# Mutating a nanobody against the P-II protein of Blautia

The site on this nitrogen regulatory protein P-II posed a mixed chemical problem. Its largely helical surface set small hydrophobic side chains among lysines, acidic residues and a histidine, so a binder had to cover the greasy parts while accommodating the charges beside them. Nothing was measured: all structures and binding effects here came from computational prediction.

Target sequence: MKEIIAIIRPSMVEDTKKALEAVGLPAFTGRKVVGRGKAAVNITQSNLTMVKSDMVPKRMFIIAVKDEDVDKVIHAVTLVNSTGMPGDGRIFVLPITDTYRISAGRKL

Starting nanobody: QVQLVESGGGLVQAGGSLRLSCAASGFTSNNYIVAWYRQAPGKEREWVAAIITGDGLTKYADSVKGRFTISRDNAKNTVYLQMNSLKPEDTAVYYCYVLAMGEYWGQGTQVTVSA

Numbering is sequential along each chain and follows no antibody scheme. Every mutation was on the nanobody, and each design was built on and compared with the current lead, initially the starting sequence.

## N31->D and Y97->T

N31 in CDR1 grazed target L79, while Y97 in CDR3 packed on target A22. The predicted interaction suffered badly, and no reliable pose emerged. Threonine may have been too short to replace the ring over A22, though the new charge at 31 could also have contributed.

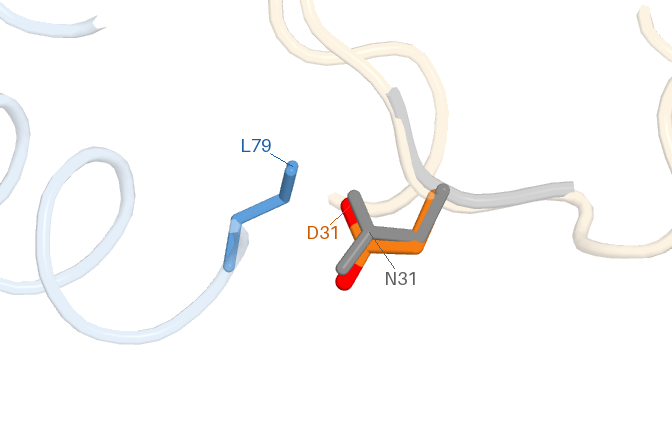
N31->D near target L79, overlaid on the earlier pose, with the old side chain gray, the new one orange and target residues blue. Only one of the repeated predictions is pictured each time, with dashes for its possible hydrogen bonds; the text follows the consensus of the predictions, so the two can differ.

## Y32->R and A100->S

Y32 in CDR1 brushed target L79, and A100 in CDR3 had no steady contact. The pair made little difference to predicted complex formation, so the current lead stayed. R32 and S100 both only skimmed L79, suggesting that these positions lay at the tolerant rim of the interface.

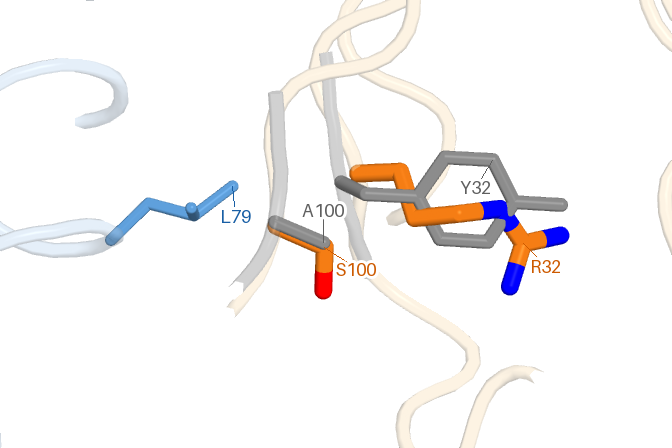
Y32->R and A100->S with target L79.

## L57->H and E103->S

L57 in CDR2 packed against target D71, K72 and H75, and E103 in CDR3 formed a salt bridge with target K18. The computed verdict was a large loss, with no dependable pose. A more polar ring at 57 or a short side chain at 103 could have weakened either end of the interface.

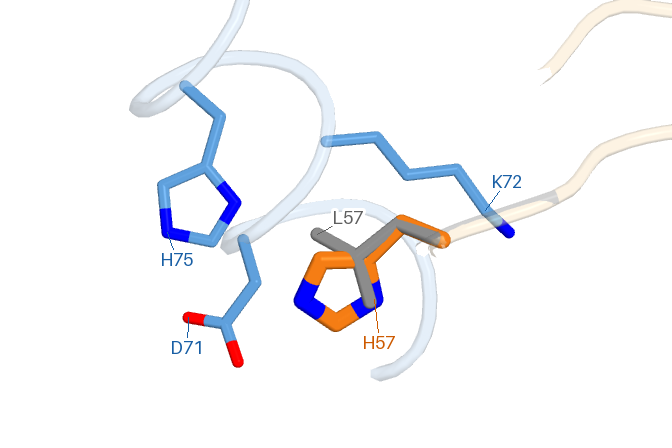
L57->H with target D71, K72 and H75.

## I33->L

I33 in CDR1 sat on the hydrophobic patch formed by target A19, A22, V23 and A76. Against the current lead, predicted binding fell sharply, and the model could not place the nanobody confidently. Leucine has the same volume as isoleucine but branches one carbon farther out, so this patch probably demanded a particular shape as well as hydrophobicity.

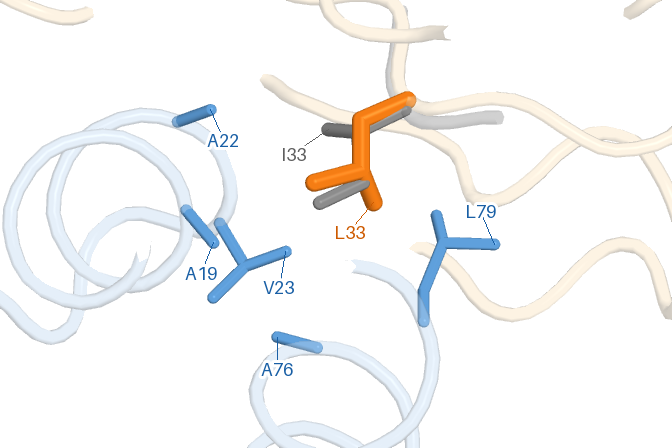
I33->L with target A19, A22, V23, A76 and L79.

## I52->V

I52 in CDR2 touched target V23, K72 and H75. The modelled interaction weakened with valine, and the pose became uncertain. One carbon shorter, the side chain may no longer have spanned the gap between V23 and the helix carrying K72 and H75.

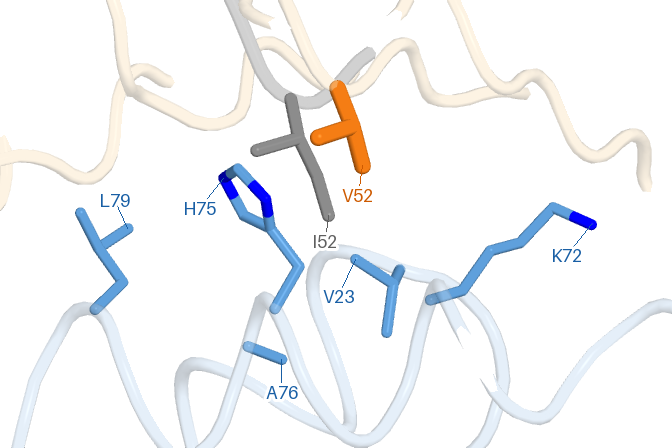
I52->V with target V23, K72, H75, A76 and L79.

## A50->I and L57->K

In CDR2, A50 rested on target V23 and L57 on target D71, K72 and H75. The expected consequence for the complex was a loss, and no convincing pose was found. Isoleucine might have crowded V23, or lysine might have been repelled by K72.

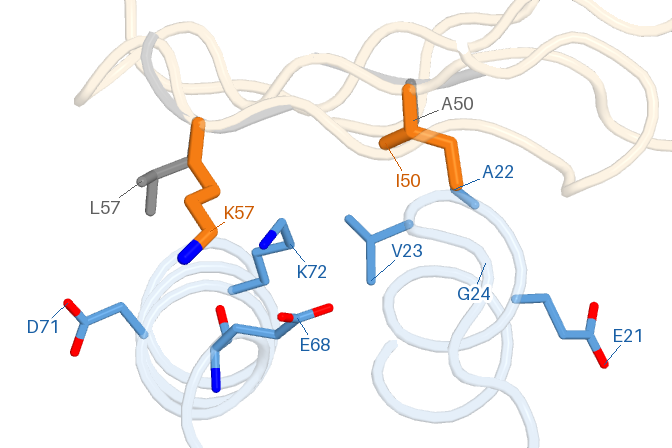
A50->I and L57->K overlaid on the earlier pose, with target residues including V23, D71 and K72.

## T58->V

T58 in CDR2 made only glancing contact with target K72. Replacing its hydroxyl with a methyl came out as a predicted loss. V58 grazed K72 just as threonine had, so the contacts did not explain the drop.

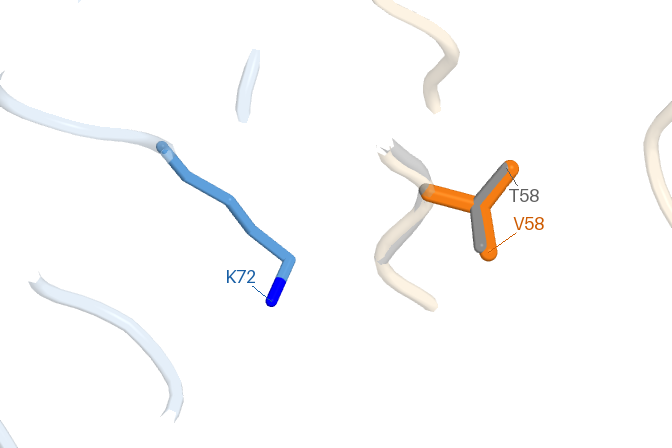
T58->V beside target K72.

## E103->W

E103 both packed on target K18 and paired with its charge. Tryptophan reduced predicted binding relative to the current lead and left no trustworthy pose. It removed the salt bridge and added a large, rigid ring, which may have fitted poorly beside the lysine.

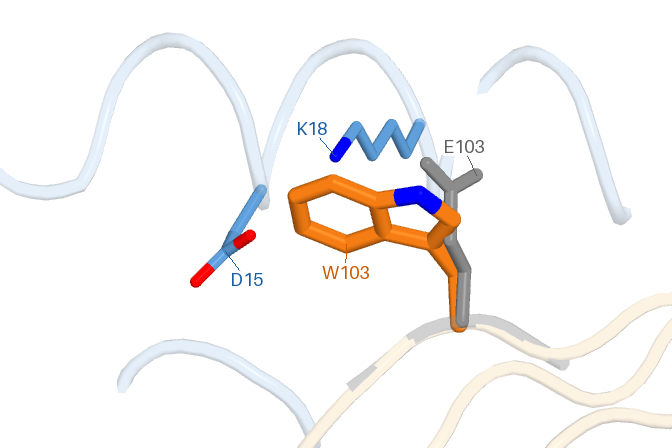
E103->W overlaid on the earlier pose, with target D15 and K18.

## L99->D

L99 in CDR3 packed on target K18 and A19. The computed interaction deteriorated greatly, and the nanobody had no well-defined placement. Although a lysine was nearby, this position probably needed to cover nonpolar surface, where a short carboxylate would be costly to strip of water.

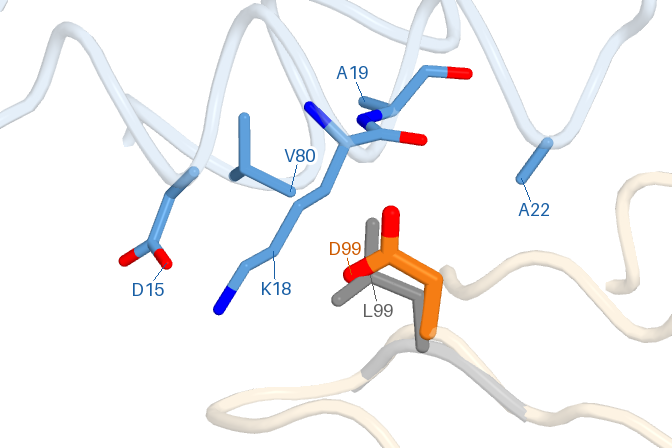
L99->D overlaid on the earlier pose, with target D15, K18, A19, A22 and V80.

## I33->K and L57->V

I33 covered target A19, A22, V23 and A76, while L57 lay along target D71, K72 and H75. Predicted complex formation took a heavy loss, without a confident pose. Burying lysine on the hydrophobic patch was a plausible cause, but the shortening at 57 could not be excluded.

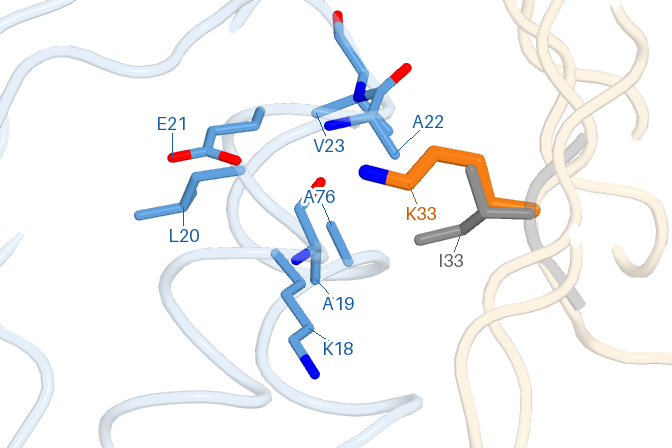
I33->K overlaid on the earlier pose, with target residues including A19, A22, V23 and A76.

## T58->Y

T58 lay at the edge of the interface, just reaching target K72. The model's verdict on tyrosine was a gain, and this design became the current lead.

Y58 still only brushed K72, while nanobody A50 lost its contact with target V23 and nanobody K59 its contact with target G24. These changes did not account for the gain. Threonine and tyrosine both carry a hydroxyl that valine lacks, but any role for it remained a guess.

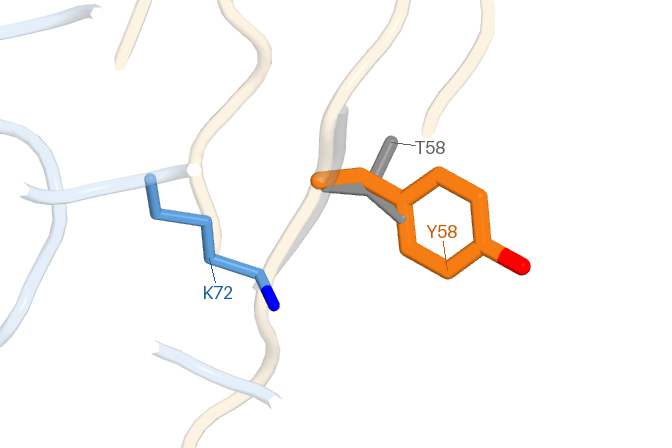
T58->Y beside target K72.

## M101->R and E103->Q

M101 in CDR3 had no steady target contact, and E103 held the salt bridge to target K18. Together the mutations improved predicted binding, and both joined Y58 in the current lead.

Q103 kept the packing on K18 without the salt bridge, R101 made no lasting contact, and nanobody A50 regained target V23. The charge pair was evidently dispensable here, perhaps because glutamine preserved glutamate's length and polarity. Neither mutation was tested alone, so the credit could not be assigned.

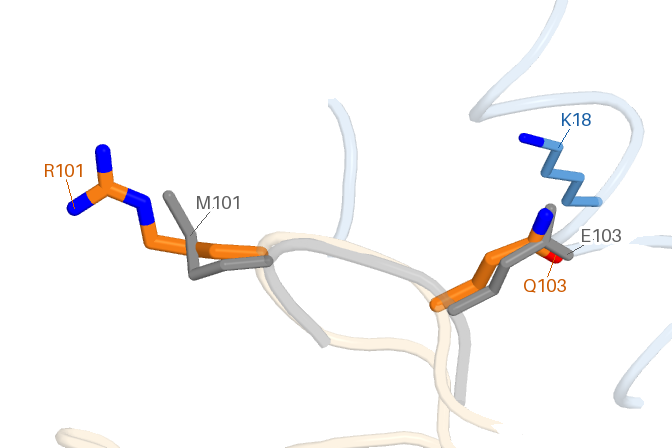
M101->R and E103->Q with target K18.

## Y32->G and L57->I

Y32 skimmed target L79, and L57 packed on target D71, K72 and H75. The predicted interaction was much poorer, and no pose was reliable. Glycine could have loosened CDR1 next to I33, or isoleucine's earlier branch could have spoiled the fit at 57.

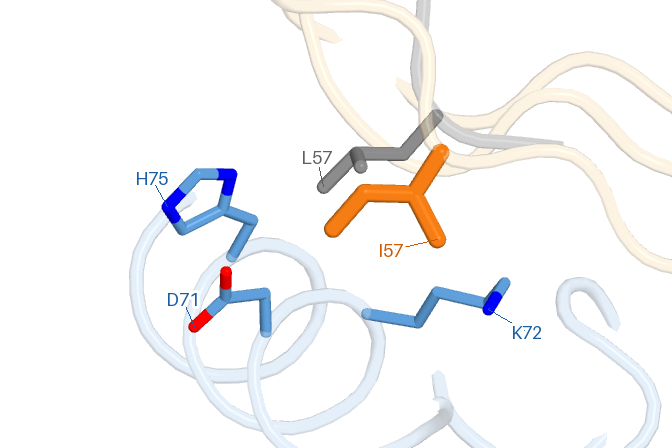
L57->I overlaid on the earlier pose, with target D71, K72 and H75.

## Y32->L and I52->Q

In the current lead, Y32 barely reached target L79 and I52 packed on target V23 and H75. Modelled complex formation was about the same, and the pair was not kept.

L32 remained peripheral, while Q52 retained V23 and hydrogen-bonded to the backbone of target K72. Nanobody K59 traded packing on target D69 and K72 for G24, and nanobody A35 lost a contact with target A22. The new hydrogen bond may have offset the lost packing.

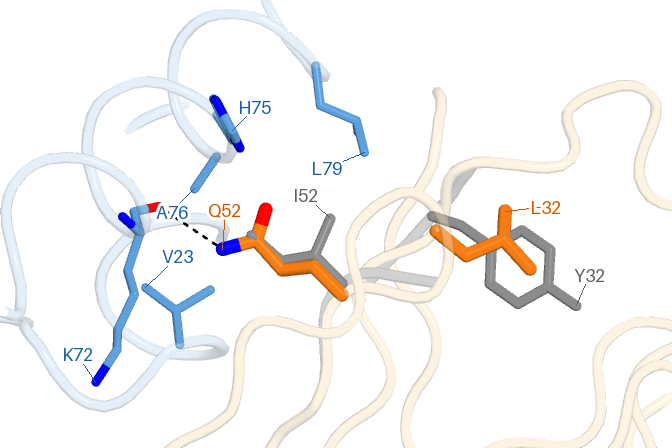
Y32->L and I52->Q with target V23, K72, H75, A76 and L79.

## I52->E and L99->W

I52 touched target V23 and H75, and L99 now covered target K18, A19 and V80. The prediction was a severe loss.

E52 packed on V23 and K72 but formed no salt bridge. W99 kept V80 and exchanged K18 and A19 for target D15 and L79, while several other contacts shifted. An unpaired charge near V23 or an oversized ring at 99 could each have been responsible.

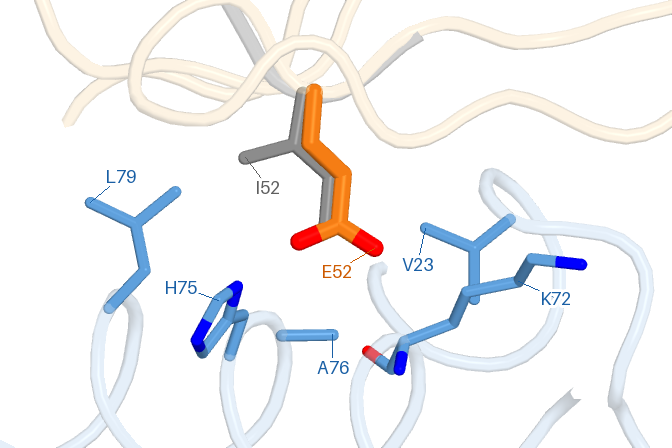
I52->E with target V23, K72, H75, A76 and L79.

## N31->A and A35->F

In CDR1, N31 brushed target L79 and A35 packed on target A22. Computed binding dropped far below that of the current lead, with no credible pose. A gap closed by two alanines probably had little room for a phenyl ring, although the change at 31 was not tested separately.

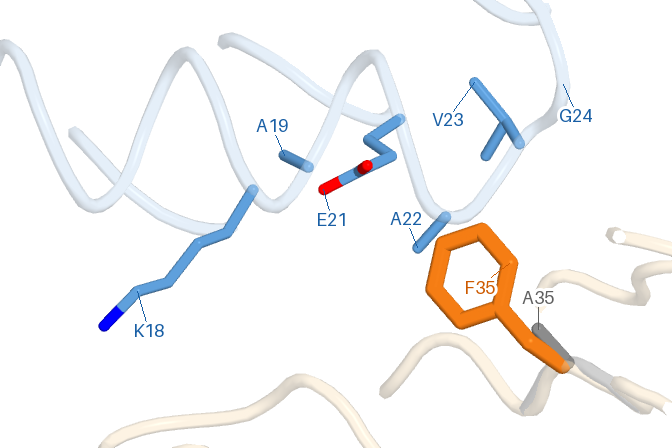
A35->F overlaid on the earlier pose, with target residues including A19, A22 and V23.

## D55->T

D55 in CDR2 packed on target H75 and hydrogen-bonded to it. The interaction was predicted to suffer greatly. T55 still touched H75 but lost the hydrogen bond, and nanobody A50, I52 and K59 lost packing on target V23, H75 and D69, respectively. The carboxylate had probably anchored the loop as well as engaging the histidine.

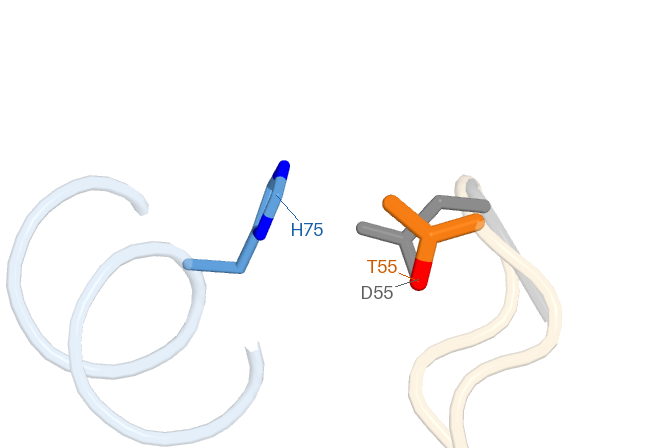
D55->T with target H75.

## I33->L and Y97->R

I33 occupied the target's hydrophobic patch, and Y97 shared target A22 with it. The modelled consequence was a large loss and an unresolved pose. I33->L had already done this alone in the starting design, so little could be learned about arginine at 97.

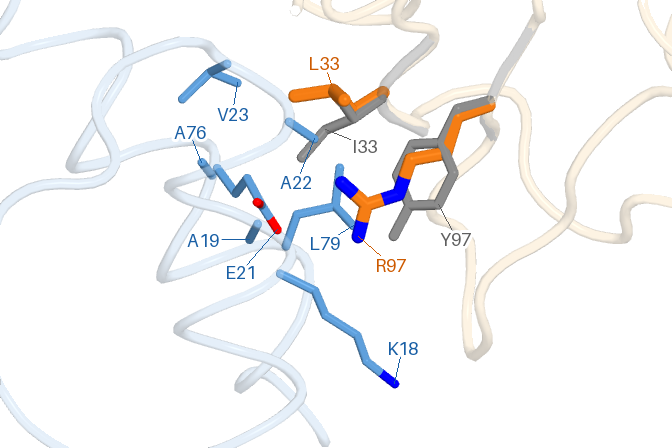
I33->L and Y97->R overlaid on the earlier pose, with target residues including A19, A22, V23 and A76.

## L57->P

L57 lay against target D71, K72 and H75. The computed verdict on proline was a steep loss. The nanobody adopted a different pose, with P57 on target D15. Proline shortens the side chain and constrains the backbone, so it probably disrupted the fit of CDR2.

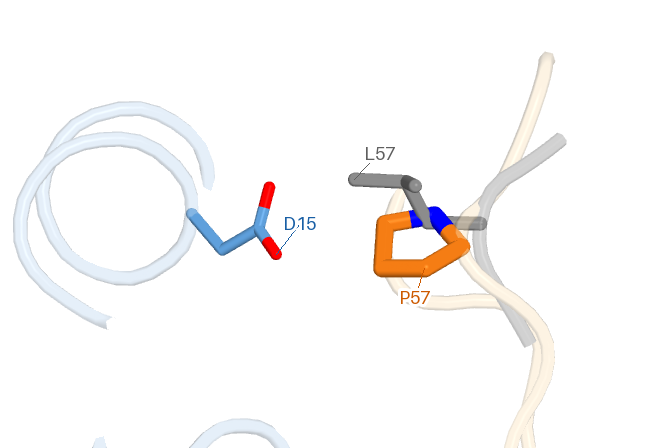
L57->P with target D15, with the old binder overlaid on the new pose.

## What the predictions favored

The best design carried T58->Y, M101->R and E103->Q. It was predicted to bind far better than the starting nanobody, with a confidently modelled interface.

Final nanobody: QVQLVESGGGLVQAGGSLRLSCAASGFTSNNYIVAWYRQAPGKEREWVAAIITGDGLYKYADSVKGRFTISRDNAKNTVYLQMNSLKPEDTAVYYCYVLARGQYWGQGTQVTVSA

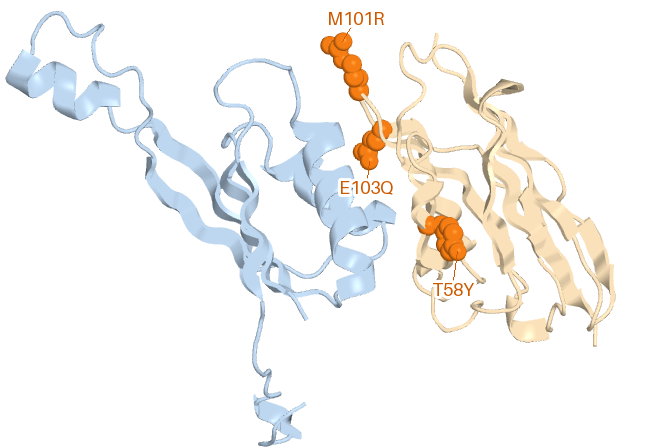
The final complex, with the target pale blue, the nanobody pale orange and the mutated side chains as orange spheres.

The predictions favored closely fitted nonpolar side chains over target A19, A22, V23 and A76. That meant isoleucine at nanobody position 33 and leucine at 99, with A35, A50 and Y97 completing the cover. Framework W47, never mutated, packed on target V23 and G24 and hydrogen-bonded to the backbone of A22.

Along target D69 to H75, they favored nanobody D55 for its hydrogen bond to H75 and retained K59, paired with D69. Position 52 seemed to need reach, supplied by isoleucine or, alongside Y32->L, glutamine. Every design replacing L57 fared worse, though only proline was tested alone.

At the rim, the model preferred tyrosine at 58 and the combination of R101 and Q103, which needed no salt bridge to target K18. The changes to avoid were altered branching at 33, shortening at 52, charge at 99, threonine at 55, proline at 57, valine at 58 and tryptophan at 103. Paired mutations also cautioned, less firmly, against charge at 33 and extra bulk at 35 or 50.